# Recognition of a TetR regulator domain by a helical minibinder

The surface that the binder covers is built mostly from helices, with aliphatic and aromatic side chains lying among polar ones. It belongs to a Streptococcus criceti protein containing a Firmicutes-type TetR transcriptional regulator C-terminal domain. The binder is a helical miniprotein of 94 residues. All structures and outcomes here are computed predictions, untested by experiment.

Target sequence: MEEACRPVAKDLSHITPAENRLFLNNILHAVDHNRFIIHQLLTSQPASFSAAFHQMIVTTNLEGSHEHGLTIDPASIHIFSGAIVSFVNYWLLDTNLSLEKAQEKLFATIGNLRLT

Starting binder: MAFFKKFLAKQALKLEDSKYGKEVLKAYKKFEKELEENGDDIDEAVEEFLDALLKILDEADDDDDDDEKKERIIIIIVGLLFFKAFGSSLAKNQ

A model of the two together, with the target as the first chain:
């Protein structure tokens, strides 16, 4: 365990559907809180923002699992990451869904993906 | 939490010698100090750092030759969003 307690992040050592749901909910909550800024980046710098977002999801999960001696399927994490980025684009550019509805839709679509 | 903080510091240092890098590093140092002083209260520190990064990005947008620097600032912004998403309870328990 690192220097800090990580209620969501410490469970990256064994990723379950419930942990995926919490991860997705936290990410979408952060996006929602910063809607204006993220919408601006998606419209002005869409490729750079999407690549950075994708990179952060993949890198965090792969580096975290490697440090703990776990193997995450790289194809699964890349698909998971791509789905999240694509959904955020759709949510913010093509809809006016509330955070709660967006969380429901995203989890219903990808919430049960196995990453290990 | 240490991963995201290390990540942010590394990205800010890669910009250090650019005309934007000194501003980014200054904003990061202020952010780091505020986290040390108020571990539970990261929302204000994150918002202030994010506002500073957006101001710097707007300055970089006036210079077409700085696409690489703009990309790095965006990477820092995304890293900060991840820090916020997972950070408040982690920082408290160190």
């Amino acid at each position: 365990m690192e220097e800090a307690c990580r209620p969501v992040a410490k469970d990256l050592s064994h990723i379950t559907p419930a942990e995926n749901r919490l991860f997705l909910n936290n990410i979408l909550h952060a996006v929602d809180h910063n809607r204006f800024i993220i919408h601006q980046l998606l419209t002005s710098q869409p490729a750079s923002f999407s690549a950075a977002f994708h990179q952060m999801i993949v890198t965090t999960n792969l580096e975290g699992s490697h440090e703990h001696g776990l193997t995450i399927d790289p194809a699964s994490i890349h698909i998971f990451s791509g789905a999240i980025v694509s959904f955020v684009n759709y949510w913010l550019l093509d809809t006016n869904l509330s955070l709660e509805k967006a969380q429901e839709k995203l989890f219903a679509t990808i919430g049960n993906l196995r990453l290990t | 939490m240490a991963f995201f903080k290390k990540f942010l510091a590394k990205q800010a240092l890669k910009l250090e010698d650019s005309k934007y890098g000194k501003e980014v590093l200054k904003a990061y140092k202020k952010f780091e100090k505020e986290l040390e002083e108020n571990g539970d209260d990261i929302d204000e520190a994150v918002e202030e750092f994010l506002d500073a990064l957006l101001k710097i990005l707007d300055e970089a947008d006036d210079d077409d030759d700085d696409d690489e620097k703009k990309e790095r600032i965006i990477i820092i912004i995304v890293g900060l969003l991840f820090f916020k998403a997972f950070g408040s309870s982690l920082a408290k328990n160190q």

Each mutant is made from, and compared with, the best design so far, called the reference.

## 1. D51→T and D67→Q

The D51→T and D67→Q changes seem to help predicted binding. In binder helix 4, D67 has no lasting contact with the target, whereas Q67 hydrogen-bonds to target Q45, and the binder shifts position. Glutamine is longer than aspartate and can both donate and accept hydrogen bonds, which plausibly suits an amide partner. Position 51, in helix 3, stays out of steady contact, though it may contribute indirectly. This mutant becomes the reference.

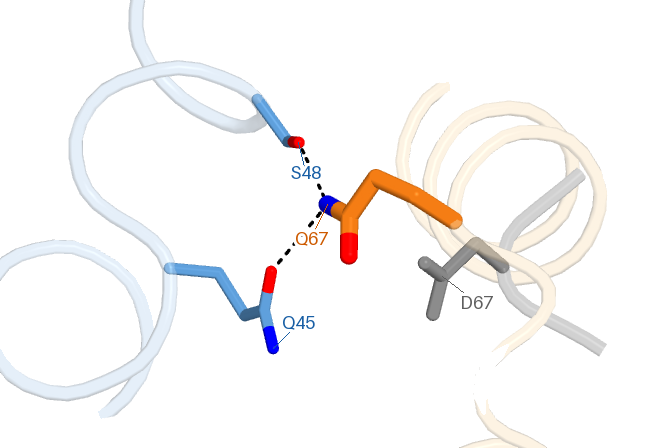
D67→Q with target Q45 and S48, showing the old side chain in gray, the new in orange and target residues in blue. Throughout, dashed lines are the polar contacts of just the one model drawn; a bond that most other predictions lack is treated as absent in the text.

## 2. F7→M and V78→Y

The predicted consequence of F7→M with V78→Y is greatly weakened binding. In the reference, F7 of helix 1 rests on target M56, while V78 of helix 4 nestles among target F49, A52, F53 and M56. The mutant cannot be placed reliably, so its contacts are unknown. Tyrosine may be too bulky and polar for the valine's hydrophobic site, but the two effects cannot be separated. Neither mutation is kept.

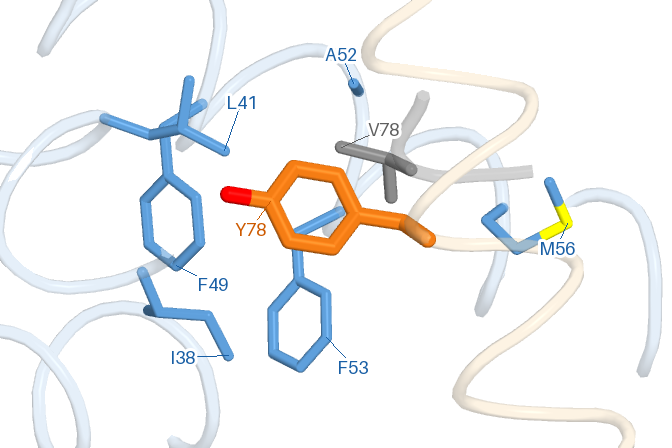
V78→Y with target I38, L41, F49, A52, F53 and M56.

## 3. L54→Y and K84→Q

The model estimates that L54→Y with K84→Q boosts binding. In helix 3, Y54 keeps the leucine's contact with target I37 and extends to target Q40. In helix 4, K84 only grazes target H33, whereas Q84 lies against it and hydrogen-bonds to target N34. Both the broader ring and the neutral amide plausibly suit this partly polar patch.

As the binder resettles, I77 meets target L41, A85 gains target N26, L50 moves from target I37 to N34, and D61 loses a hydrogen bond to target Q45. Both mutations pass into the reference.

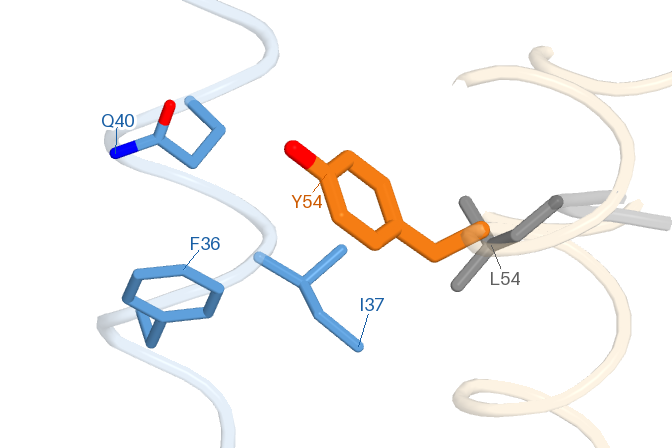
L54→Y with target F36, I37 and Q40.

## 4. E47→L and L50→E

The binder with E47→L and L50→E is expected to bind about as avidly as the reference. Position 47, in helix 3, exchanges a faint contact with target H33 for one with target N34. E50 retains the leucine's contact with target N34 and adds target I37, while binder D43 meets target H33. This part of the helix appears tolerant of relocating a charge. The reference is unchanged.

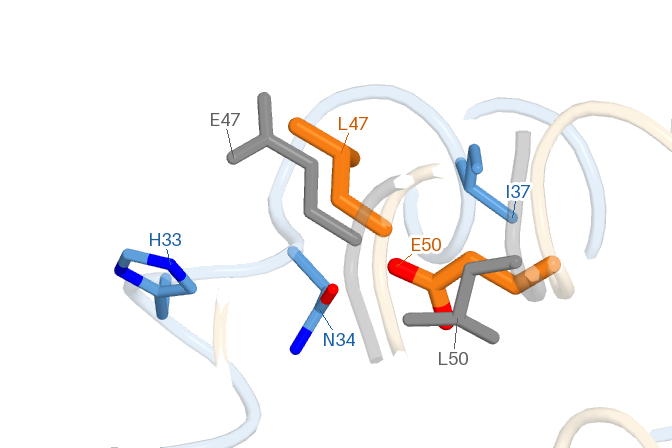
L50→E and E47→L with target H33, N34 and I37.

## 5. A85→Y and S89→T

Much weaker binding is computed for A85→Y with S89→T. The small A85 of helix 4 fits against target N26 and I27, but tyrosine lies on target H29, A30 and H33 instead. Position 89, in helix 5, makes no persistent contact either way. Losing the alanine's close fit is the likelier cause, despite a new hydrogen bond from binder Y54 to target Q40. The mutant is set aside.

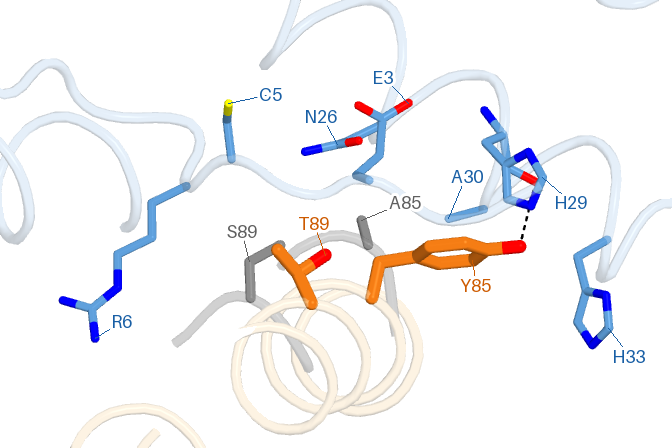
A85→Y and S89→T with target residues including N26, H29, A30 and H33.

## 6. V78→L and F82→N

The V78→L and F82→N changes seem to hurt predicted binding severely. L78 keeps target F49, A52 and F53 but loses M56. One turn along helix 4, F82 spans target I27, F53, M56 and I57. Asparagine retains only M56 of these, while hydrogen-bonding to target T60 and the backbone of target A4. Binder F3 also leaves target E63. Disturbed hydrophobic packing is a reasonable inference, though either mutation could be responsible. Both are dropped.

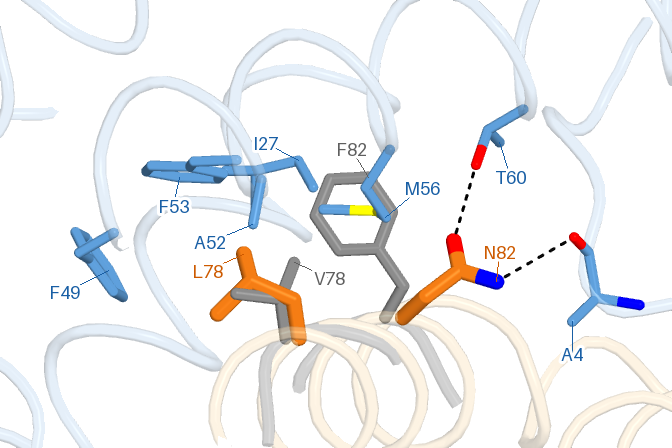
F82→N and V78→L with target A4, I27, F49, A52, F53, M56 and T60.

## 7. F4→W and A85→N

For F4→W with A85→N, the modelled consequence is sharply weakened binding. In helix 1, W4 rests more fully on target M56 than F4 does. N85, however, merely brushes target N26 and A30, giving up the alanine's fit against target N26 and I27. Two larger residues at 85 now accompany large losses, suggesting limited room, although neither is tested alone. The reference stands.

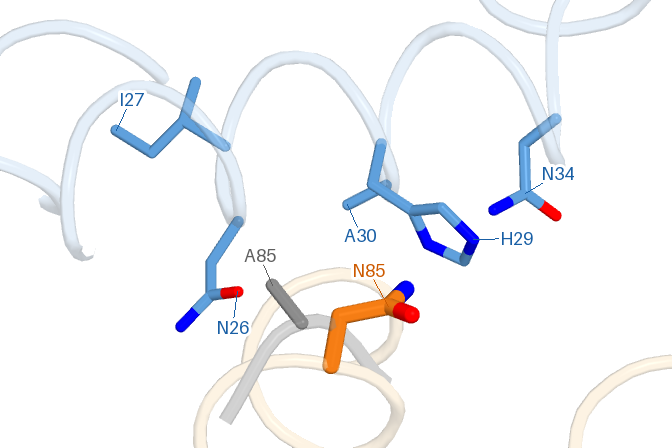
A85→N with target N26, I27, H29, A30 and N34.

## 8. L81→W and F82→K

By the model's estimate, L81→W with F82→K diminishes binding. L81, in helix 4, touches target N34 and I38. Tryptophan spreads across target A30, V31, I38, F49, F53 and M56 and hydrogen-bonds to the backbone of that alanine. K82 leaves most of the phenylalanine's site, lying along target M56 and T60 and forming a salt bridge with target E63.

The binder moves, and its F3, F7 and L50 each lose a contact, so the large indole may gain its place at the expense of the overall fit. Neither mutation is retained.

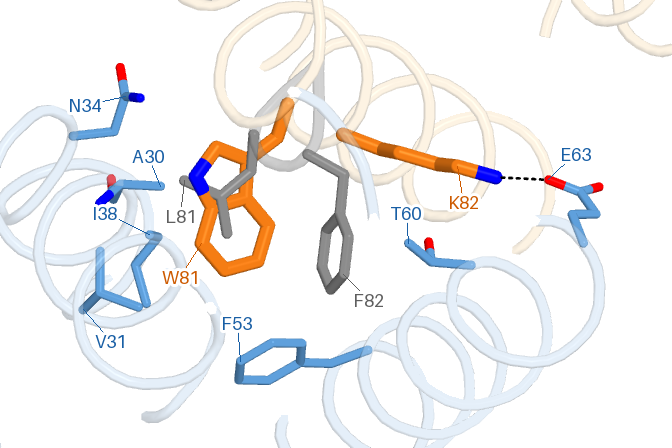
L81→W and F82→K with target A30, V31, N34, I38, F53, T60 and E63.

## 9. L50→M and Q84→N

With L50→M and Q84→N, the binder is predicted to hold the target about as avidly as the reference does. The flexible M50 touches target I37 as well as N34. N84 preserves the hydrogen bond to target N34 while leaning on target A30 instead of H33, and binder D43 engages that histidine. Either amide apparently serves at 84. The reference stays.

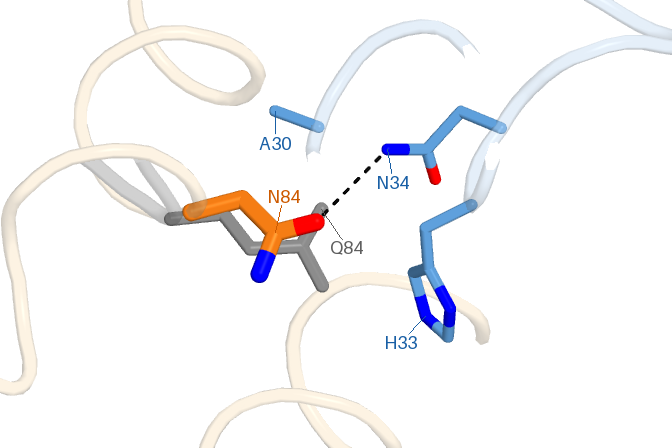
Q84→N with target A30, H33 and N34.

## 10. F7→E and F82→G

Essentially unaltered binding is computed for F7→E with F82→G. E7 loses hold of target M56, and G82 keeps only a glancing contact with that methionine in place of the ring's broad hydrophobic footprint. The binder shifts, with Q84 gaining target A30 and F3 losing target E63. The contacts do not explain this tolerance, which cautions against calling either phenylalanine indispensable. The mutations are not carried forward.

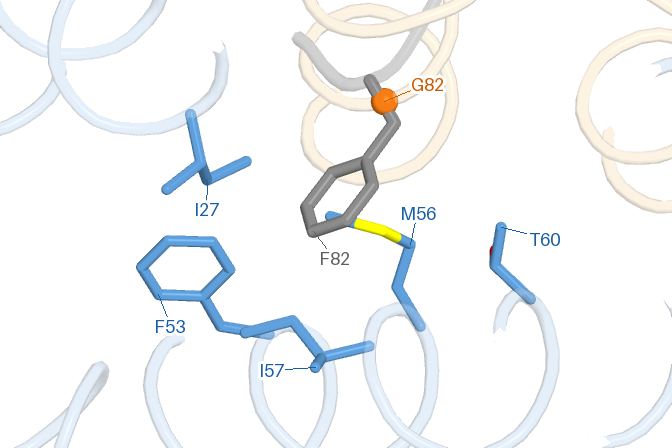
F82→G with target I27, F53, M56, I57 and T60.

## 11. E47→D and E71→R

The E47→D and E71→R changes seem to do little to predicted binding. D47 rests against and hydrogen-bonds to target H33, which E47 only skims. In helix 4, R71 forfeits the glutamate's hydrogen bond to target S48, and elsewhere L50 leaves target N34. The gain and losses may cancel, and the reference is retained.

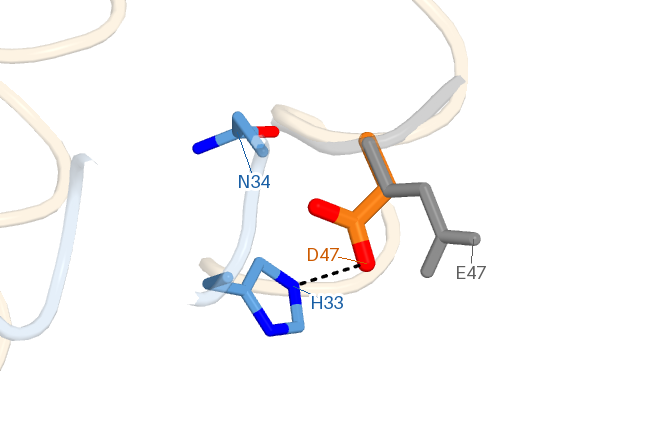
E47→D with target H33 and N34.

## 12. L81→F and F82→A

The expected consequence of L81→F with F82→A is weakened binding. F81 keeps target I38 and trades target N34 for A30, V31 and F53. A82 reaches only target M56, and L50 loses target N34. Because glycine at 82 is tolerated in mutant 10, suspicion falls on the aromatic residue at 81, as in mutant 8, though each comes paired with a change at 82. The mutant is discarded.

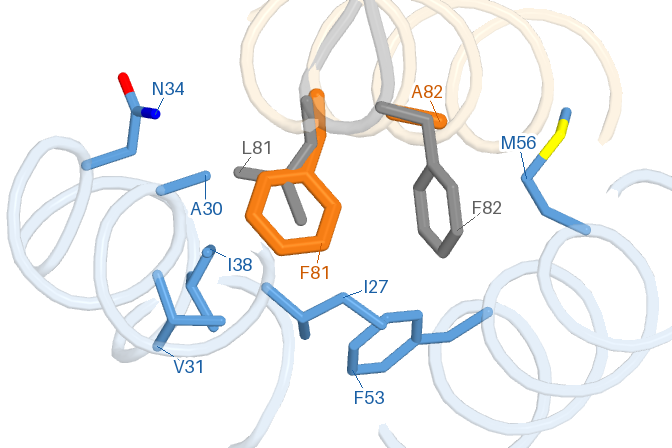
L81→F and F82→A with target I27, A30, V31, N34, I38, F53 and M56.

## 13. E71→D and I75→K

The model estimates that E71→D with I75→K boosts binding. D71 maintains the hydrogen bond to target S48 with a shorter side chain. One turn along helix 4, I75 scarcely reaches target A52, and K75 lightly touches target A52 and Q55. Such small differences do not readily explain the gain. Aspartate may be easier to hold in place, and lysine may better suit a partly exposed site. This mutant becomes the reference.

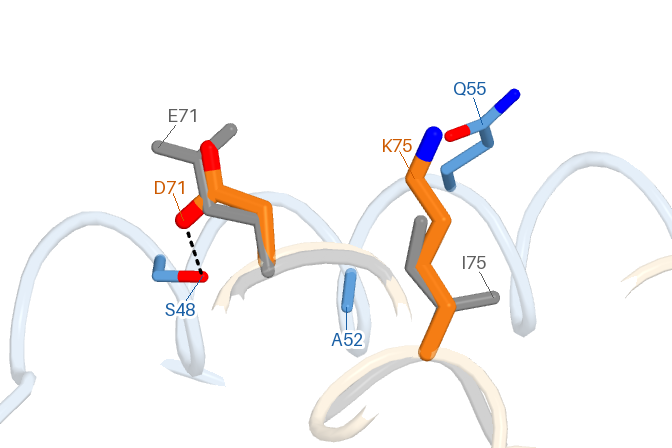
E71→D and I75→K with target S48, A52 and Q55.

## 14. M1→F and L57→F

The binder with M1→F and L57→F is expected to bind far less avidly than the reference. Its terminal M1 brushes target E2, E3 and A4, and F1 only the last. In helix 3, L57 just reaches target L41, whereas F57 presses on target L41 and Q45. Binder I74 gains target L41, while E47 loses its packing against target H33. The added bulk may disturb how the binder's helices sit together. Neither mutation is kept.

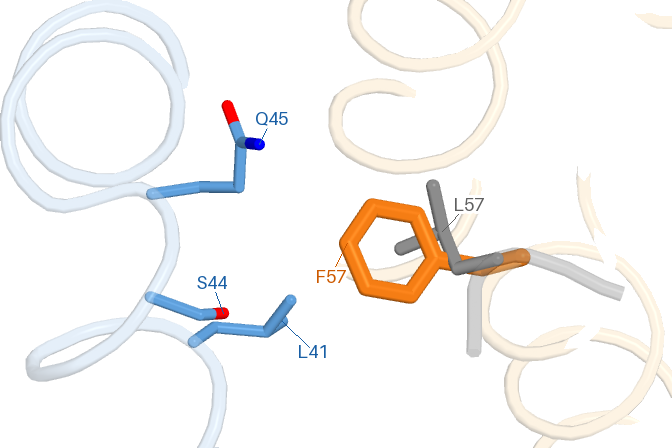
L57→F with target L41, S44 and Q45.

## 15. F4→I and L90→S

For F4→I with L90→S, computed binding is about unaltered. I4 gives up the phenylalanine's contact with target M56, and S90, in helix 5, gives up the leucine's contact with target H29. Both contacts may be peripheral, or be offset as binder Q84 settles against target H33. The reference stands.

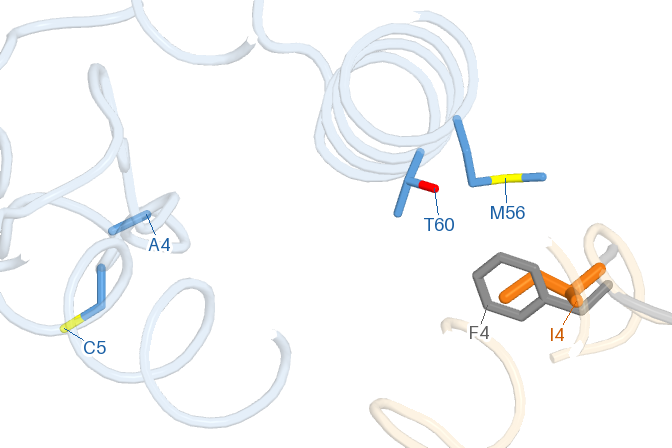
F4→I with target A4, C5, M56 and T60.

## 16. M1→K and E47→Q

The M1→K and E47→Q changes seem to hurt predicted binding. Despite its positive charge, K1 forms no stable contact with target E2 or E3, which the methionine brushes. In the current reference, E47 lies against and hydrogen-bonds to target H33, whereas Q47 bonds to target N34. Binder L81 gains target N34, and Y54 loses target I37. Losing the histidine contact may matter, but leucine at 47 is tolerated in an earlier reference, so the cause remains uncertain. Both mutations are dropped.

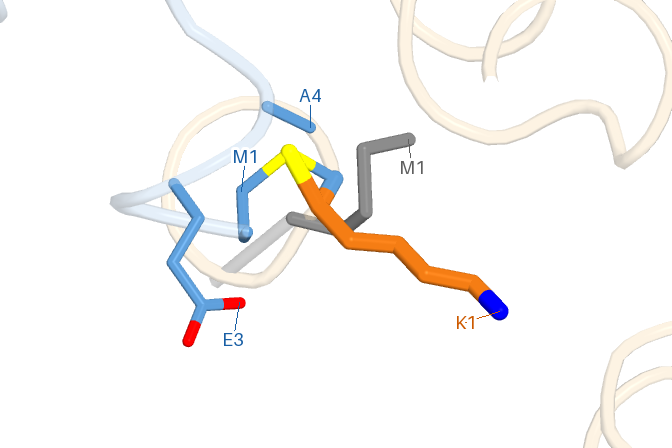
Binder M1→K with target M1, E3 and A4.

## 17. F7→K and L57→A

The predicted consequence of F7→K with L57→A is greatly weakened binding. K7 loses target M56, and A57 loses the leucine's light touch on target L41. The binder repositions: F3 and F4 leave target T59, E63 and M56, while binder Y28 and F31 meet target N34 and I37, respectively. Since mutant 10 tolerates losing F7, a structural role for L57 is plausible, although lysine at 7 could itself be harmful. The mutant is set aside.

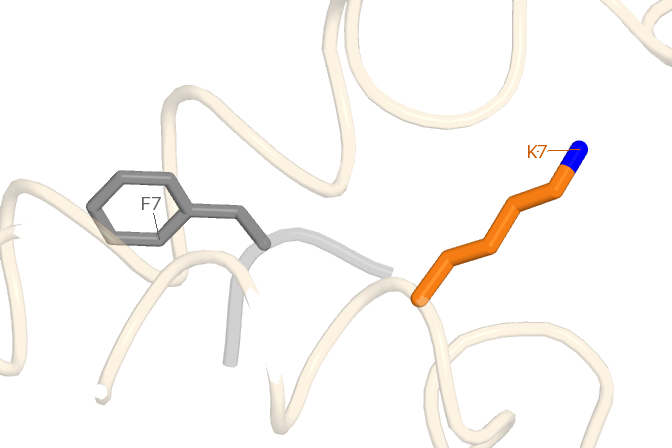
F7→K, with the old binder laid onto the new pose and no target residue near enough to draw.

## The resulting design

Mutant 13 is the best overall, with far better predicted binding than the starting design and a confidently modelled interface. It carries D51→T, L54→Y, D67→Q, E71→D, I75→K and K84→Q.

Final binder: MAFFKKFLAKQALKLEDSKYGKEVLKAYKKFEKELEENGDDIDEAVEEFLTALYKILDEADDDDDDQEKKDRIIKIIVGLLFFQAFGSSLAKNQ

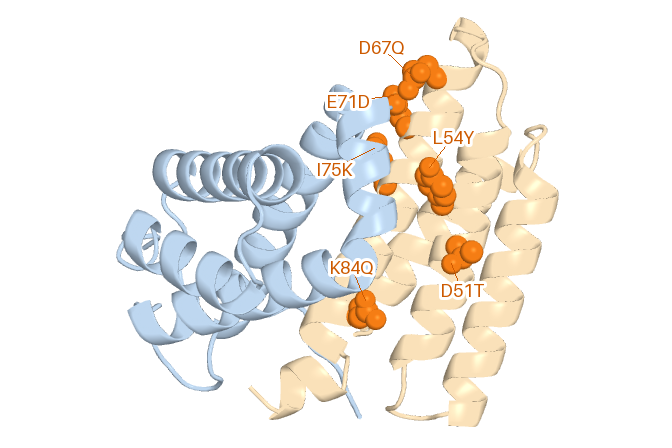
The final complex, with the target pale blue, the binder pale orange and side chains that differ from the start as orange spheres.

## What the target asks of a binder

The predictions favor a hydrophobic face of modestly sized residues on binder helix 4. I74, I77, V78 and L81 cover the target patch around I38, L41, F49 and F53, while A85 and F86 meet target N26 and I27. Binder F3, F4, F7 and F82 add aromatic packing around target M56 and T59, although the last three can each be replaced without loss in some pairing.

Around this core, the predictions favor polar groups: an amide at 67 for target Q45, a short acid at 71 for target S48, an amide at 84 for target N34, tyrosine at 54 across target I37 and Q40, and lysine at the lightly engaged position 75. An acid at 47 can pair with target H33, and position 50 appears permissive.

The changes to avoid are larger residues at binder positions 78 and 85, aromatic rings at 81, and replacement of L57 or, less clearly, M1. Because every mutation comes with a partner, these preferences remain inferences. Together they favor preserving the close fit of the core and refining its polar border over adding bulk to reach more of the target.